# A minibinder for a PepSY domain-containing protein

The target is a PepSY domain-containing protein from a Nitrososphaerota archaeon.

Target sequence: MGYEHSRKEGSSHKQTPGLIDMLRARETTRKFLQQLHSTVIFKDAVLKKNVWEVTMDVGLIEEQLLHVKVDAYTGRILECA

Starting binder: SSSSTLRKIAIKAFRRKIKIAKKVGNERLASILEYFLKKLEGESEDVKVTADVLPDGVQFDIKDKDGNSSVRLPRDADILN

Backbone model:
């Protein structure tokens, strides 16, 4: 629930109307990759032109990164490489 | 190689779920998933795949020359029960 609320005025973070936020994109990607992998560790997420590019580590012994493109409007999985 | 791999990811996910279904004796589910796996493994390069993450699994939408098909991969827990 809470983290520091007194600092919100200094934030330039804005939620674009109609787009899912980063946390939603991360959880969507985690749930998708959990269909294949027992361990899914978040690494990075970048929003580019209404597409979230989420990077997850699915490796068990050595790092194995997957890059998942998620439609920021619909949450559909568009690509995974 | 490293182009779009969503079709390849879907193939791996279906194979994994089929193995689980057969292990627990759910042959009806295994047969349903095998039918769609054959569509995904077909030789046509015109097969297009998208995915929707749902609370009870992942829905794959498969578009090929015969039209559009939808199939939901259930969660592992739902196959085992």
């Amino acid at each position: 629930m809470g983290y520091e609320h007194s600092r919100k005025e200094g934030s330039s973070h804005k939620q674009t109307p109609g787009l899912i936020d980063m946390l939603r994109a991360r959880e969507t990607t985690r749930k998708f990759l959990q269909q294949l992998h027992s361990t899914v560790i978040f690494k990075d997420a970048v929003l580019k032109k209404n597409v979230w590019e989420v990077t997850m580590d699915v490796g068990l012994i050595e790092e194995q990164l997957l890059h998942v493109k998620v439609d920021a409007y619909t949450g559909r999985i568009l690509e995974c490489a | 190689s490293s182009s779009s791999t969503l079709r390849k990811i879907a193939i791996k996910a279906f194979r994994r779920k089929i193995k689980i279904a057969k292990k627990v004796g759910n042959e009806r589910l295994a047969s349903i998933l095998e039918y769609f796996l054959k569509k995904l493994e077909g030789e046509s390069e015109d097969v297009k795949v998208t995915a929707d993450v749902l609370p009870d699994g992942v829905q794959f939408d498969i578009k090929d020359k015969d039209g559009n098909s939808s199939v939901r991969l259930p969660r592992d827990a739902d196959i085992l029960n």

All structures and binding outcomes here are computational predictions, and none has been measured.

## The first helix and the strands around target F32

The first mutant changes L to I at position 6, in the binder's first helix, where the leucine rests against target F32 and I77. The substitution appears to have essentially no effect on predicted binding, so the starting design stays. Isoleucine keeps those neighbours and adds target L78 and E79, but binder A13 leaves target L36, and binder K17 loses its hydrogen bond to target Q35. The gains and losses may simply cancel.

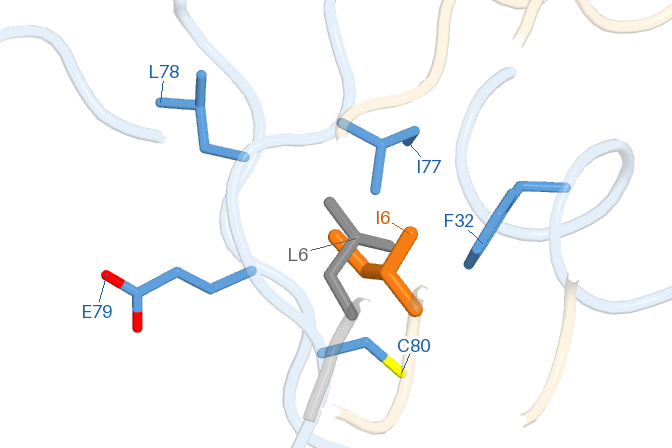
L to I at binder position 6, with the old side chain gray, the new one orange, and target F32, I77, L78, E79 and C80 blue. Only one of the repeated predictions is pictured each time, with dashes for its possible hydrogen bonds; only those that persist from model to model count as bonds in the text.

Next come R to Q at position 16 and P to L at position 74. Binder R16 hydrogen-bonds to the backbone of target Q35, which P74, on the third strand, only grazes. This mutant's predicted affinity seems lower than the starting design's. It cannot be placed reliably on the target. Glutamine may be too short to replace arginine, but either substitution could be responsible.

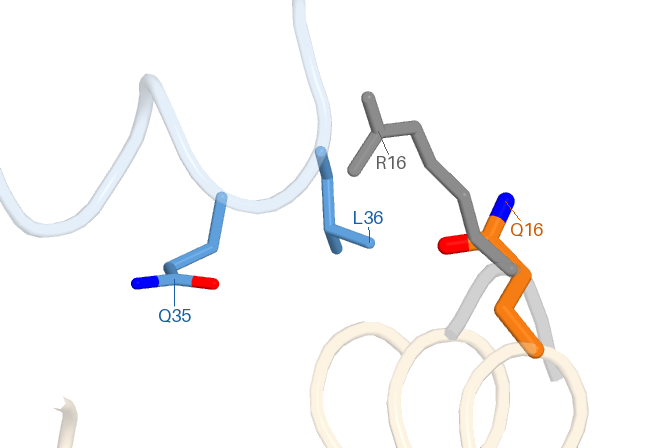
R to Q at binder position 16, beside target Q35 and L36.

V to R at position 58 replaces a second-strand valine that lies against target F32 and Q35. Here, predicted binding suffers. No dependable complex emerges, though a long, charged side chain is plausibly a poor match for a site beside an aromatic ring.

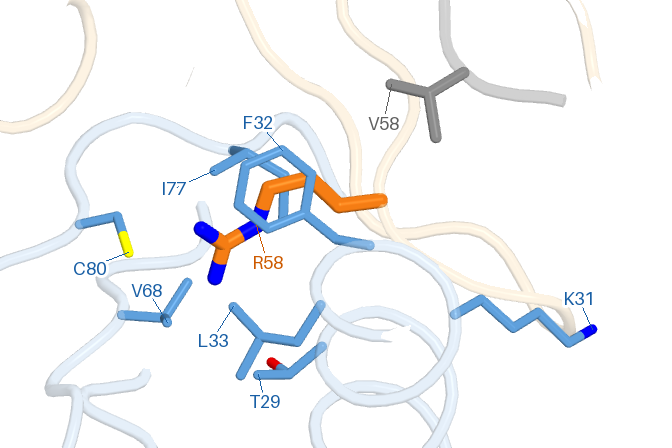
V to R at binder position 58, overlaid on the earlier pose, with target residues including K31, F32 and I77.

Another mutant pairs L to S at position 6 with R to Y at position 16, altering both the packing against target F32 and I77 and the bond to the target's Q35 backbone. The pair appears to impair modelled binding, and the binder's position is uncertain. Serine offers little nonpolar surface and tyrosine lacks arginine's flexible reach, so both could contribute.

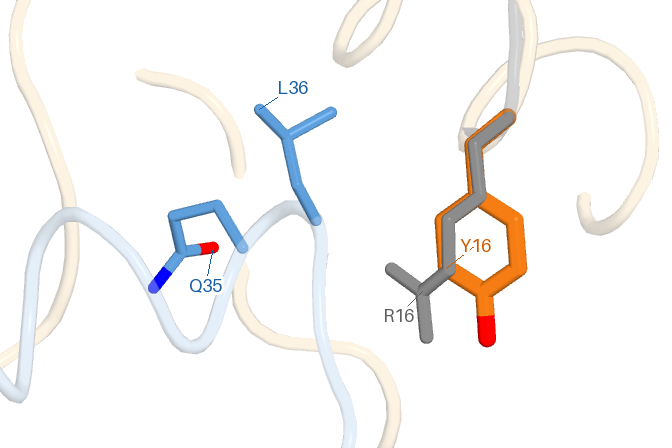
R to Y at binder position 16, superimposed on the earlier pose near target Q35 and L36.

S to F at position 3 comes with R to I at position 16. Binder S3, in the opening loop, has no lasting target contact, while R16 has its bond to target Q35. Computed affinity again seems to fall below that of the start, with no clear binding mode. An isoleucine side chain cannot donate a hydrogen bond, which may explain it, although the phenylalanine cannot be ruled out.

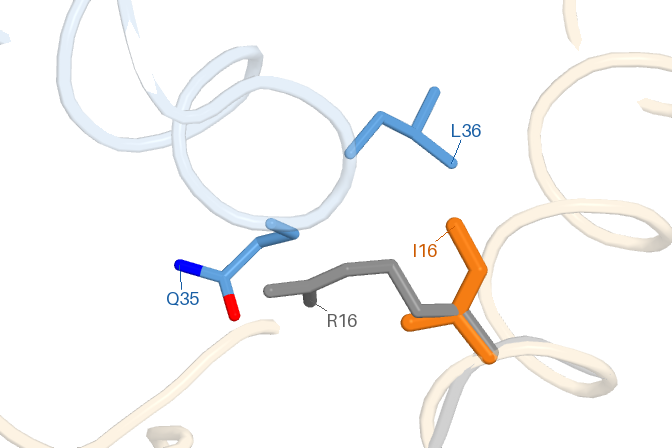
R to I at binder position 16, placed on the earlier pose with target Q35 and L36.

On the strands, D to R at position 52 is combined with V to S at position 58. Binder D52 packs and forms a salt bridge with target R76, and V58 touches target F32 and Q35. With this pair, predicted binding weakens, and the new contacts cannot be read with confidence. Repulsion between arginines and the loss of valine's nonpolar packing are both reasonable suspects.

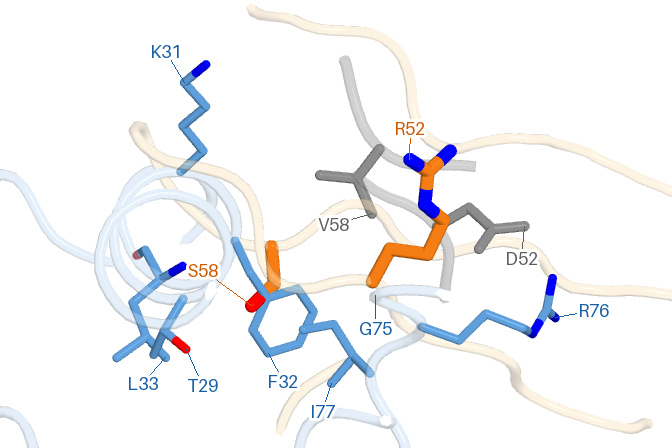
D to R at binder position 52 and V to S at position 58, overlaid on the earlier pose, with target residues including F32, R76 and I77.

## The helix face along target Q35 and L36

A to T at position 13 enlarges a small side chain on the binder's first helix that touches target L36. The substitution appears to improve predicted binding greatly, and this mutant becomes the best design so far. The threonine lies against target Q35. Its extra bulk may fill a gap between the helices, although that small shift in contacts hardly explains so large a gain.

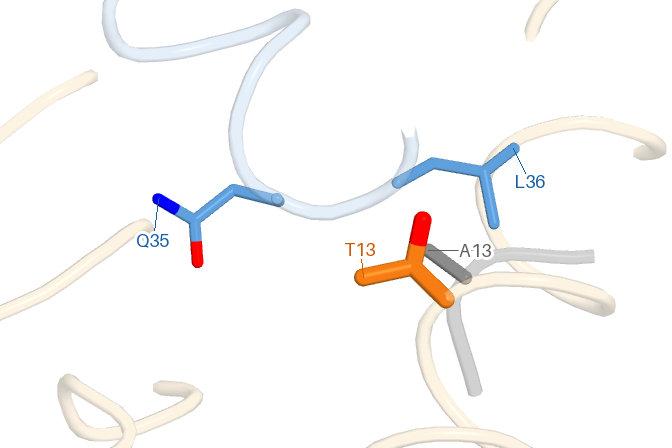
A to T at binder position 13, with target Q35 and L36.

With T13 carried forward, L to F at position 6 puts a ring where leucine meets target F32 and I77. Predicted affinity seems far lower than for the best design so far, and no convincing complex results. Since isoleucine is tolerated here, the site probably suits a medium aliphatic side chain and has little room for a rigid ring.

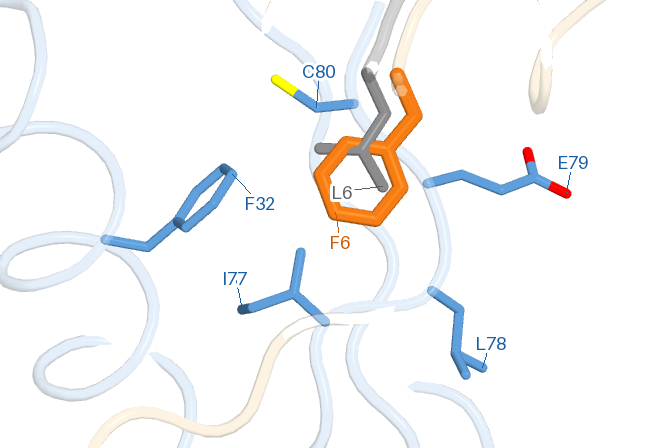
L to F at binder position 6, among target F32, I77, L78, E79 and C80.

K to Q at position 17 replaces the helix lysine that hydrogen-bonds to target Q35. In this case, modelled binding suffers badly, and the binder has no well-defined placement. Glutamine can also form hydrogen bonds, so lysine's length or charge may be what matters in this design.

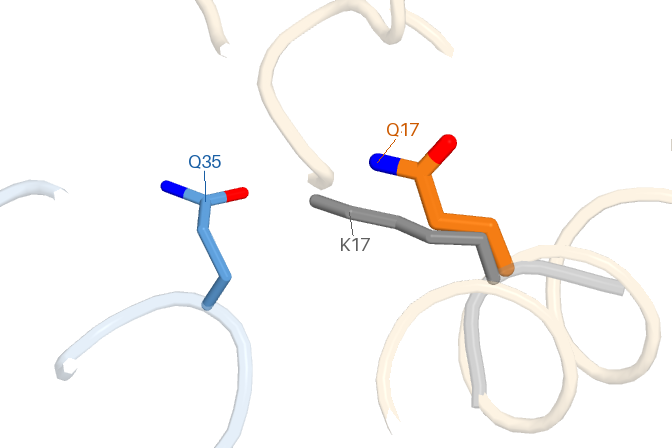
K to Q at binder position 17, set on the earlier pose beside target Q35.

R to Y at position 16 now comes alone, removing the arginine that bonds to the target's Q35 backbone. It appears to impair predicted binding severely. The resulting geometry is unreliable, but this time the loss belongs to position 16. Glutamine, isoleucine and tyrosine all lack arginine's long, charged hydrogen-bond donor, which suggests a common cause for their mutants' results.

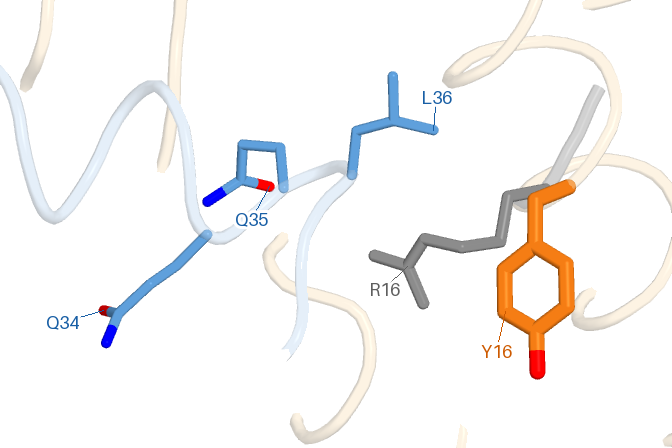
R to Y at binder position 16, overlaid on the earlier pose with target Q34, Q35 and L36.

The next mutant combines T to F at position 5 with K to N at position 17. Binder T5, in the loop, sits against target C80 and A81, and K17 bonds to target Q35. Expected affinity seems much lower than for the best design so far, and no trustworthy pose is found. Asparagine, like glutamine, is shorter than lysine and uncharged, which could be enough, but the phenylalanine's share is unknown.

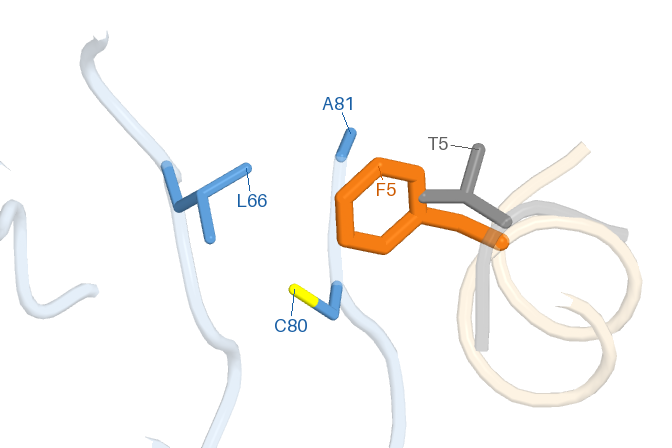
T to F at binder position 5, superimposed on the earlier pose near target L66, C80 and A81.

K to R at position 12 keeps the positive charge of a helix residue that leans on target L36. As for predicted binding, it declines, so lysine stays. Arginine still touches target L36, and the contacts do not explain the difference.

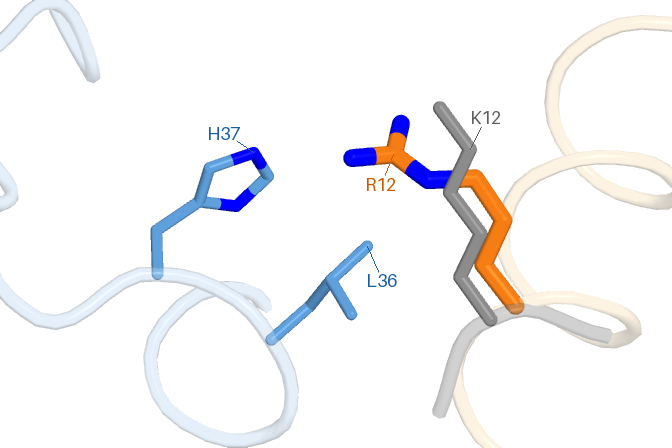
K to R at binder position 12, beside target L36 and H37.

## The binder's sheet and opening loop

F to Y at position 60 adds a hydroxyl to the second-strand ring that rests on target F32. The substitution appears to improve predicted binding, and Y60 joins T13 in the best design so far. The ring keeps target F32 and now also packs against and hydrogen-bonds to target Q35. Meanwhile, binder K17 gives up its bond to Q35, and binder V58 loses touch with F32. Tyrosine probably helps by serving a nonpolar patch and its polar neighbour at once, perhaps taking over the lysine's role.

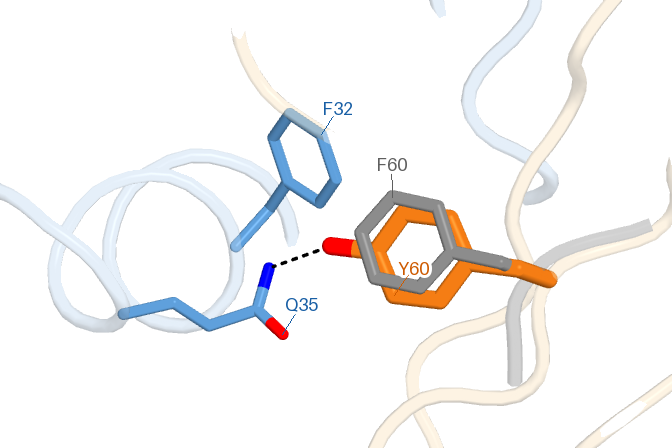
F to Y at binder position 60, with target F32 and Q35.

Y to K at position 60 then exchanges that ring, with its contacts to target F32 and Q35, for a flexible, charged chain. Modelled affinity seems far lower than with tyrosine, and the binding mode is unresolved. Lysine can donate a hydrogen bond, so the likely missing feature is the aromatic surface that phenylalanine and tyrosine share.

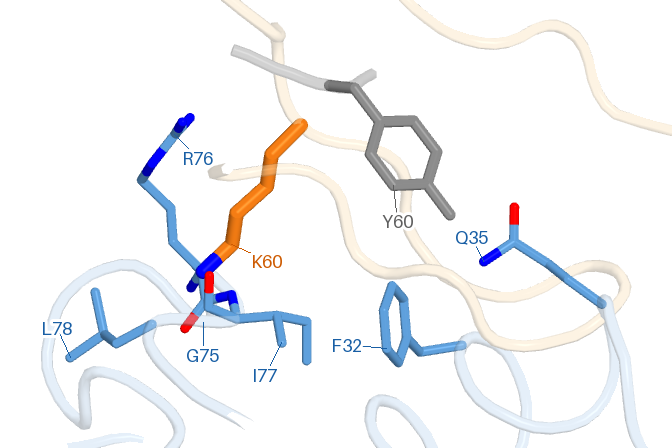
Y to K at binder position 60, placed on the earlier pose, with target residues including F32, Q35 and I77.

T to K at position 50 alters a first-strand threonine that hydrogen-bonds to target R76. Here, computed binding suffers greatly. The lysine lies against R76 without that bond, bringing like charges close together. Binder T5 also loses target A81, and binder T13 loses a contact it has by now made with target L36. Repulsion is the likely cause, and it may shift the binder as a whole.

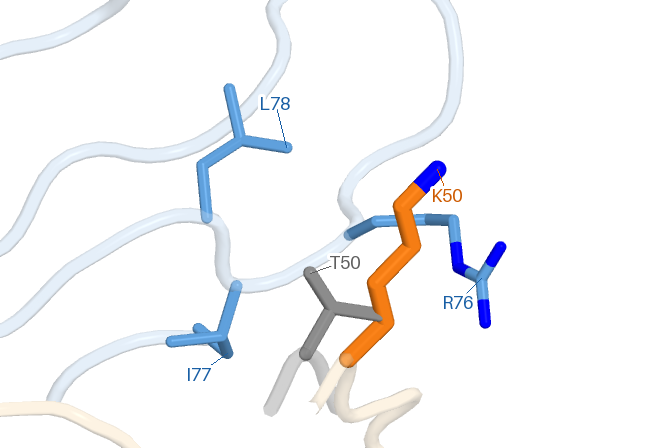
T to K at binder position 50, near target R76, I77 and L78.

S to V at position 4, in the opening loop, arrives with R to I at position 72, on the third strand. Neither original residue touches the target consistently. Together they appear to improve predicted binding, and both are carried forward. Binder V4 settles against target L66, C80 and A81, while its neighbour T5 lets go of C80 and A81, and binder V58 regains target F32. I72 makes no lasting contact. Valine's cover of this nonpolar patch is the more visible explanation, but an indirect effect of I72 cannot be excluded.

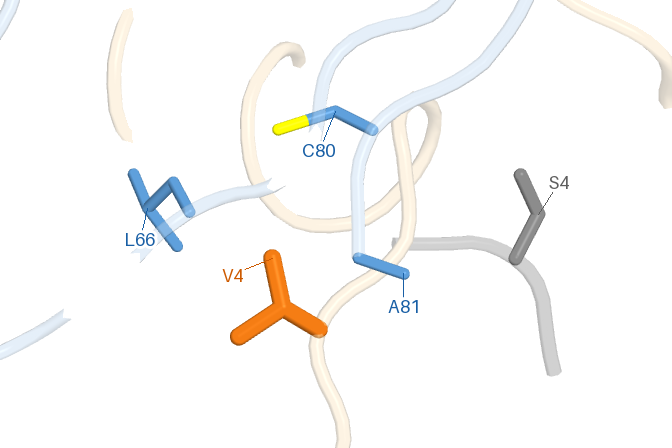
S to V at binder position 4, with the old binder overlaid on the new pose beside target L66, C80 and A81.

V to I at position 53 adds a carbon to a first-strand side chain nestled against target T28, K31 and F32. Predicted affinity seems far lower than for the best design so far. Isoleucine keeps the same partners, but binder V4 loses target L66 and C80, and binder V58 loses target F32. The site may already be full, so that extra bulk levers other parts of the interface apart.

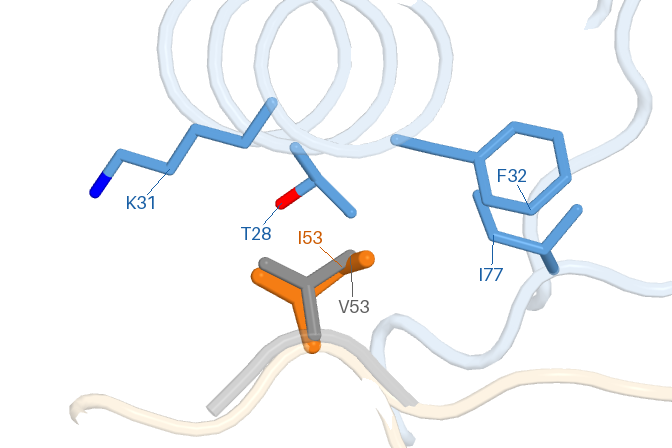
V to I at binder position 53, among target T28, K31, F32 and I77.

D to Y at position 61 replaces a second-strand aspartate that forms a salt bridge with target R76. With this substitution, predicted binding drops sharply. Tyrosine lies against the arginine, and binder T50 trades its hydrogen bond to that residue for simple packing. Binder V53 gains target I77, while binder V4 loses target C80. The added packing apparently cannot repay the lost polar interactions.

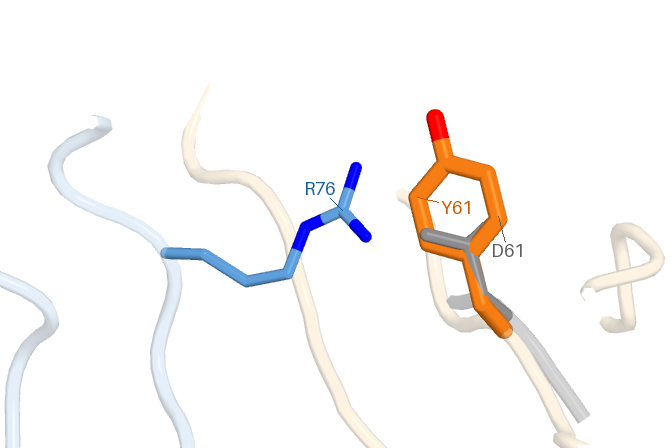
D to Y at binder position 61, beside target R76.

A to Y at position 51 enlarges a first-strand residue that touches target F32 and I77 and shares a backbone hydrogen bond with I77. The substitution appears to impair modelled binding greatly, so alanine stays. Tyrosine still meets both residues, but the backbone bond is gone, and binder V4 leaves target L66, C80 and A81. The ring probably holds the binder's strand too far from the target's for them to pair.

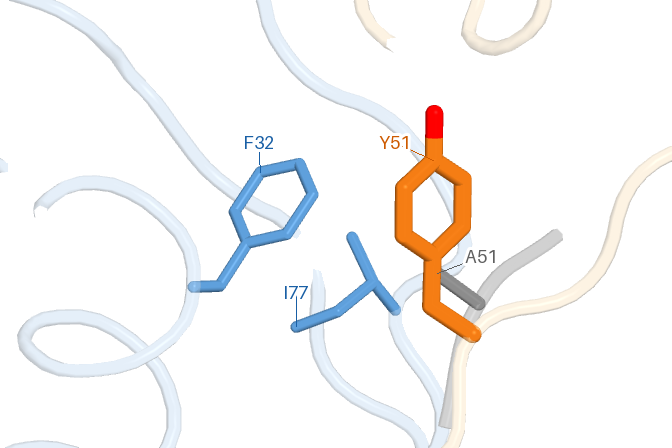
A to Y at binder position 51, with target F32 and I77.

## The interface as a whole

The best design overall carries S to V at position 4, A to T at position 13, F to Y at position 60 and R to I at position 72. It is predicted to bind far better than the start, and its interface is modelled with confidence.

Final binder: SSSVTLRKIAIKTFRRKIKIAKKVGNERLASILEYFLKKLEGESEDVKVTADVLPDGVQYDIKDKDGNSSVILPRDADILN

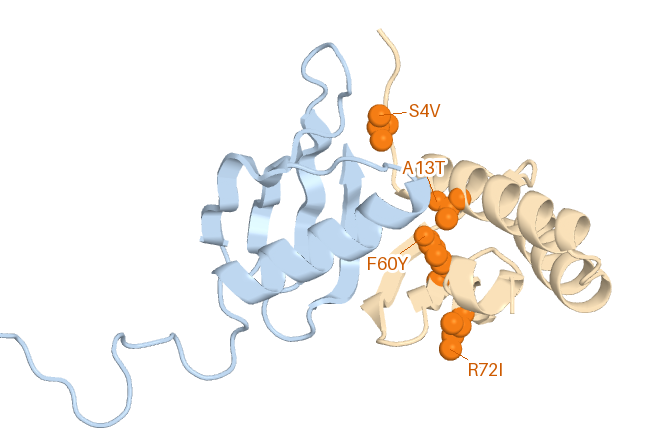
The whole final complex, with the target pale blue, the binder pale orange and the side chains that differ from the start as orange spheres.

The predictions favor a closely fitted nonpolar surface around target F32, supplied by binder L6, I9, A51, V53, V58 and Y60. Size matters here: leucine or isoleucine suits position 6, valine suits 53, and alanine at 51 allows backbone pairing with target I77. Position 60 favors an aromatic ring, preferably tyrosine, which also bonds to target Q35. Valine at position 4 extends the packing to target L66, C80 and A81, though its benefit is seen only together with binder I72.

Along target Q35 and L36, the predictions favor lysine at binder position 12, threonine at 13 and arginine at 16, which reaches the Q35 backbone. Lysine is also preferred at 17, although that comparison precedes Y60 and the loss of the lysine's hydrogen bond. Target R76 is best met by a hydrogen-bond partner at binder position 50 and acidic residues at 52 and 61.

The changes to avoid, on these predictions, are extra bulk at binder positions 6, 51 and 53, positive charge at 58 and 60 beside target F32, and substitutions that put a like charge near target R76 or remove its acidic partners.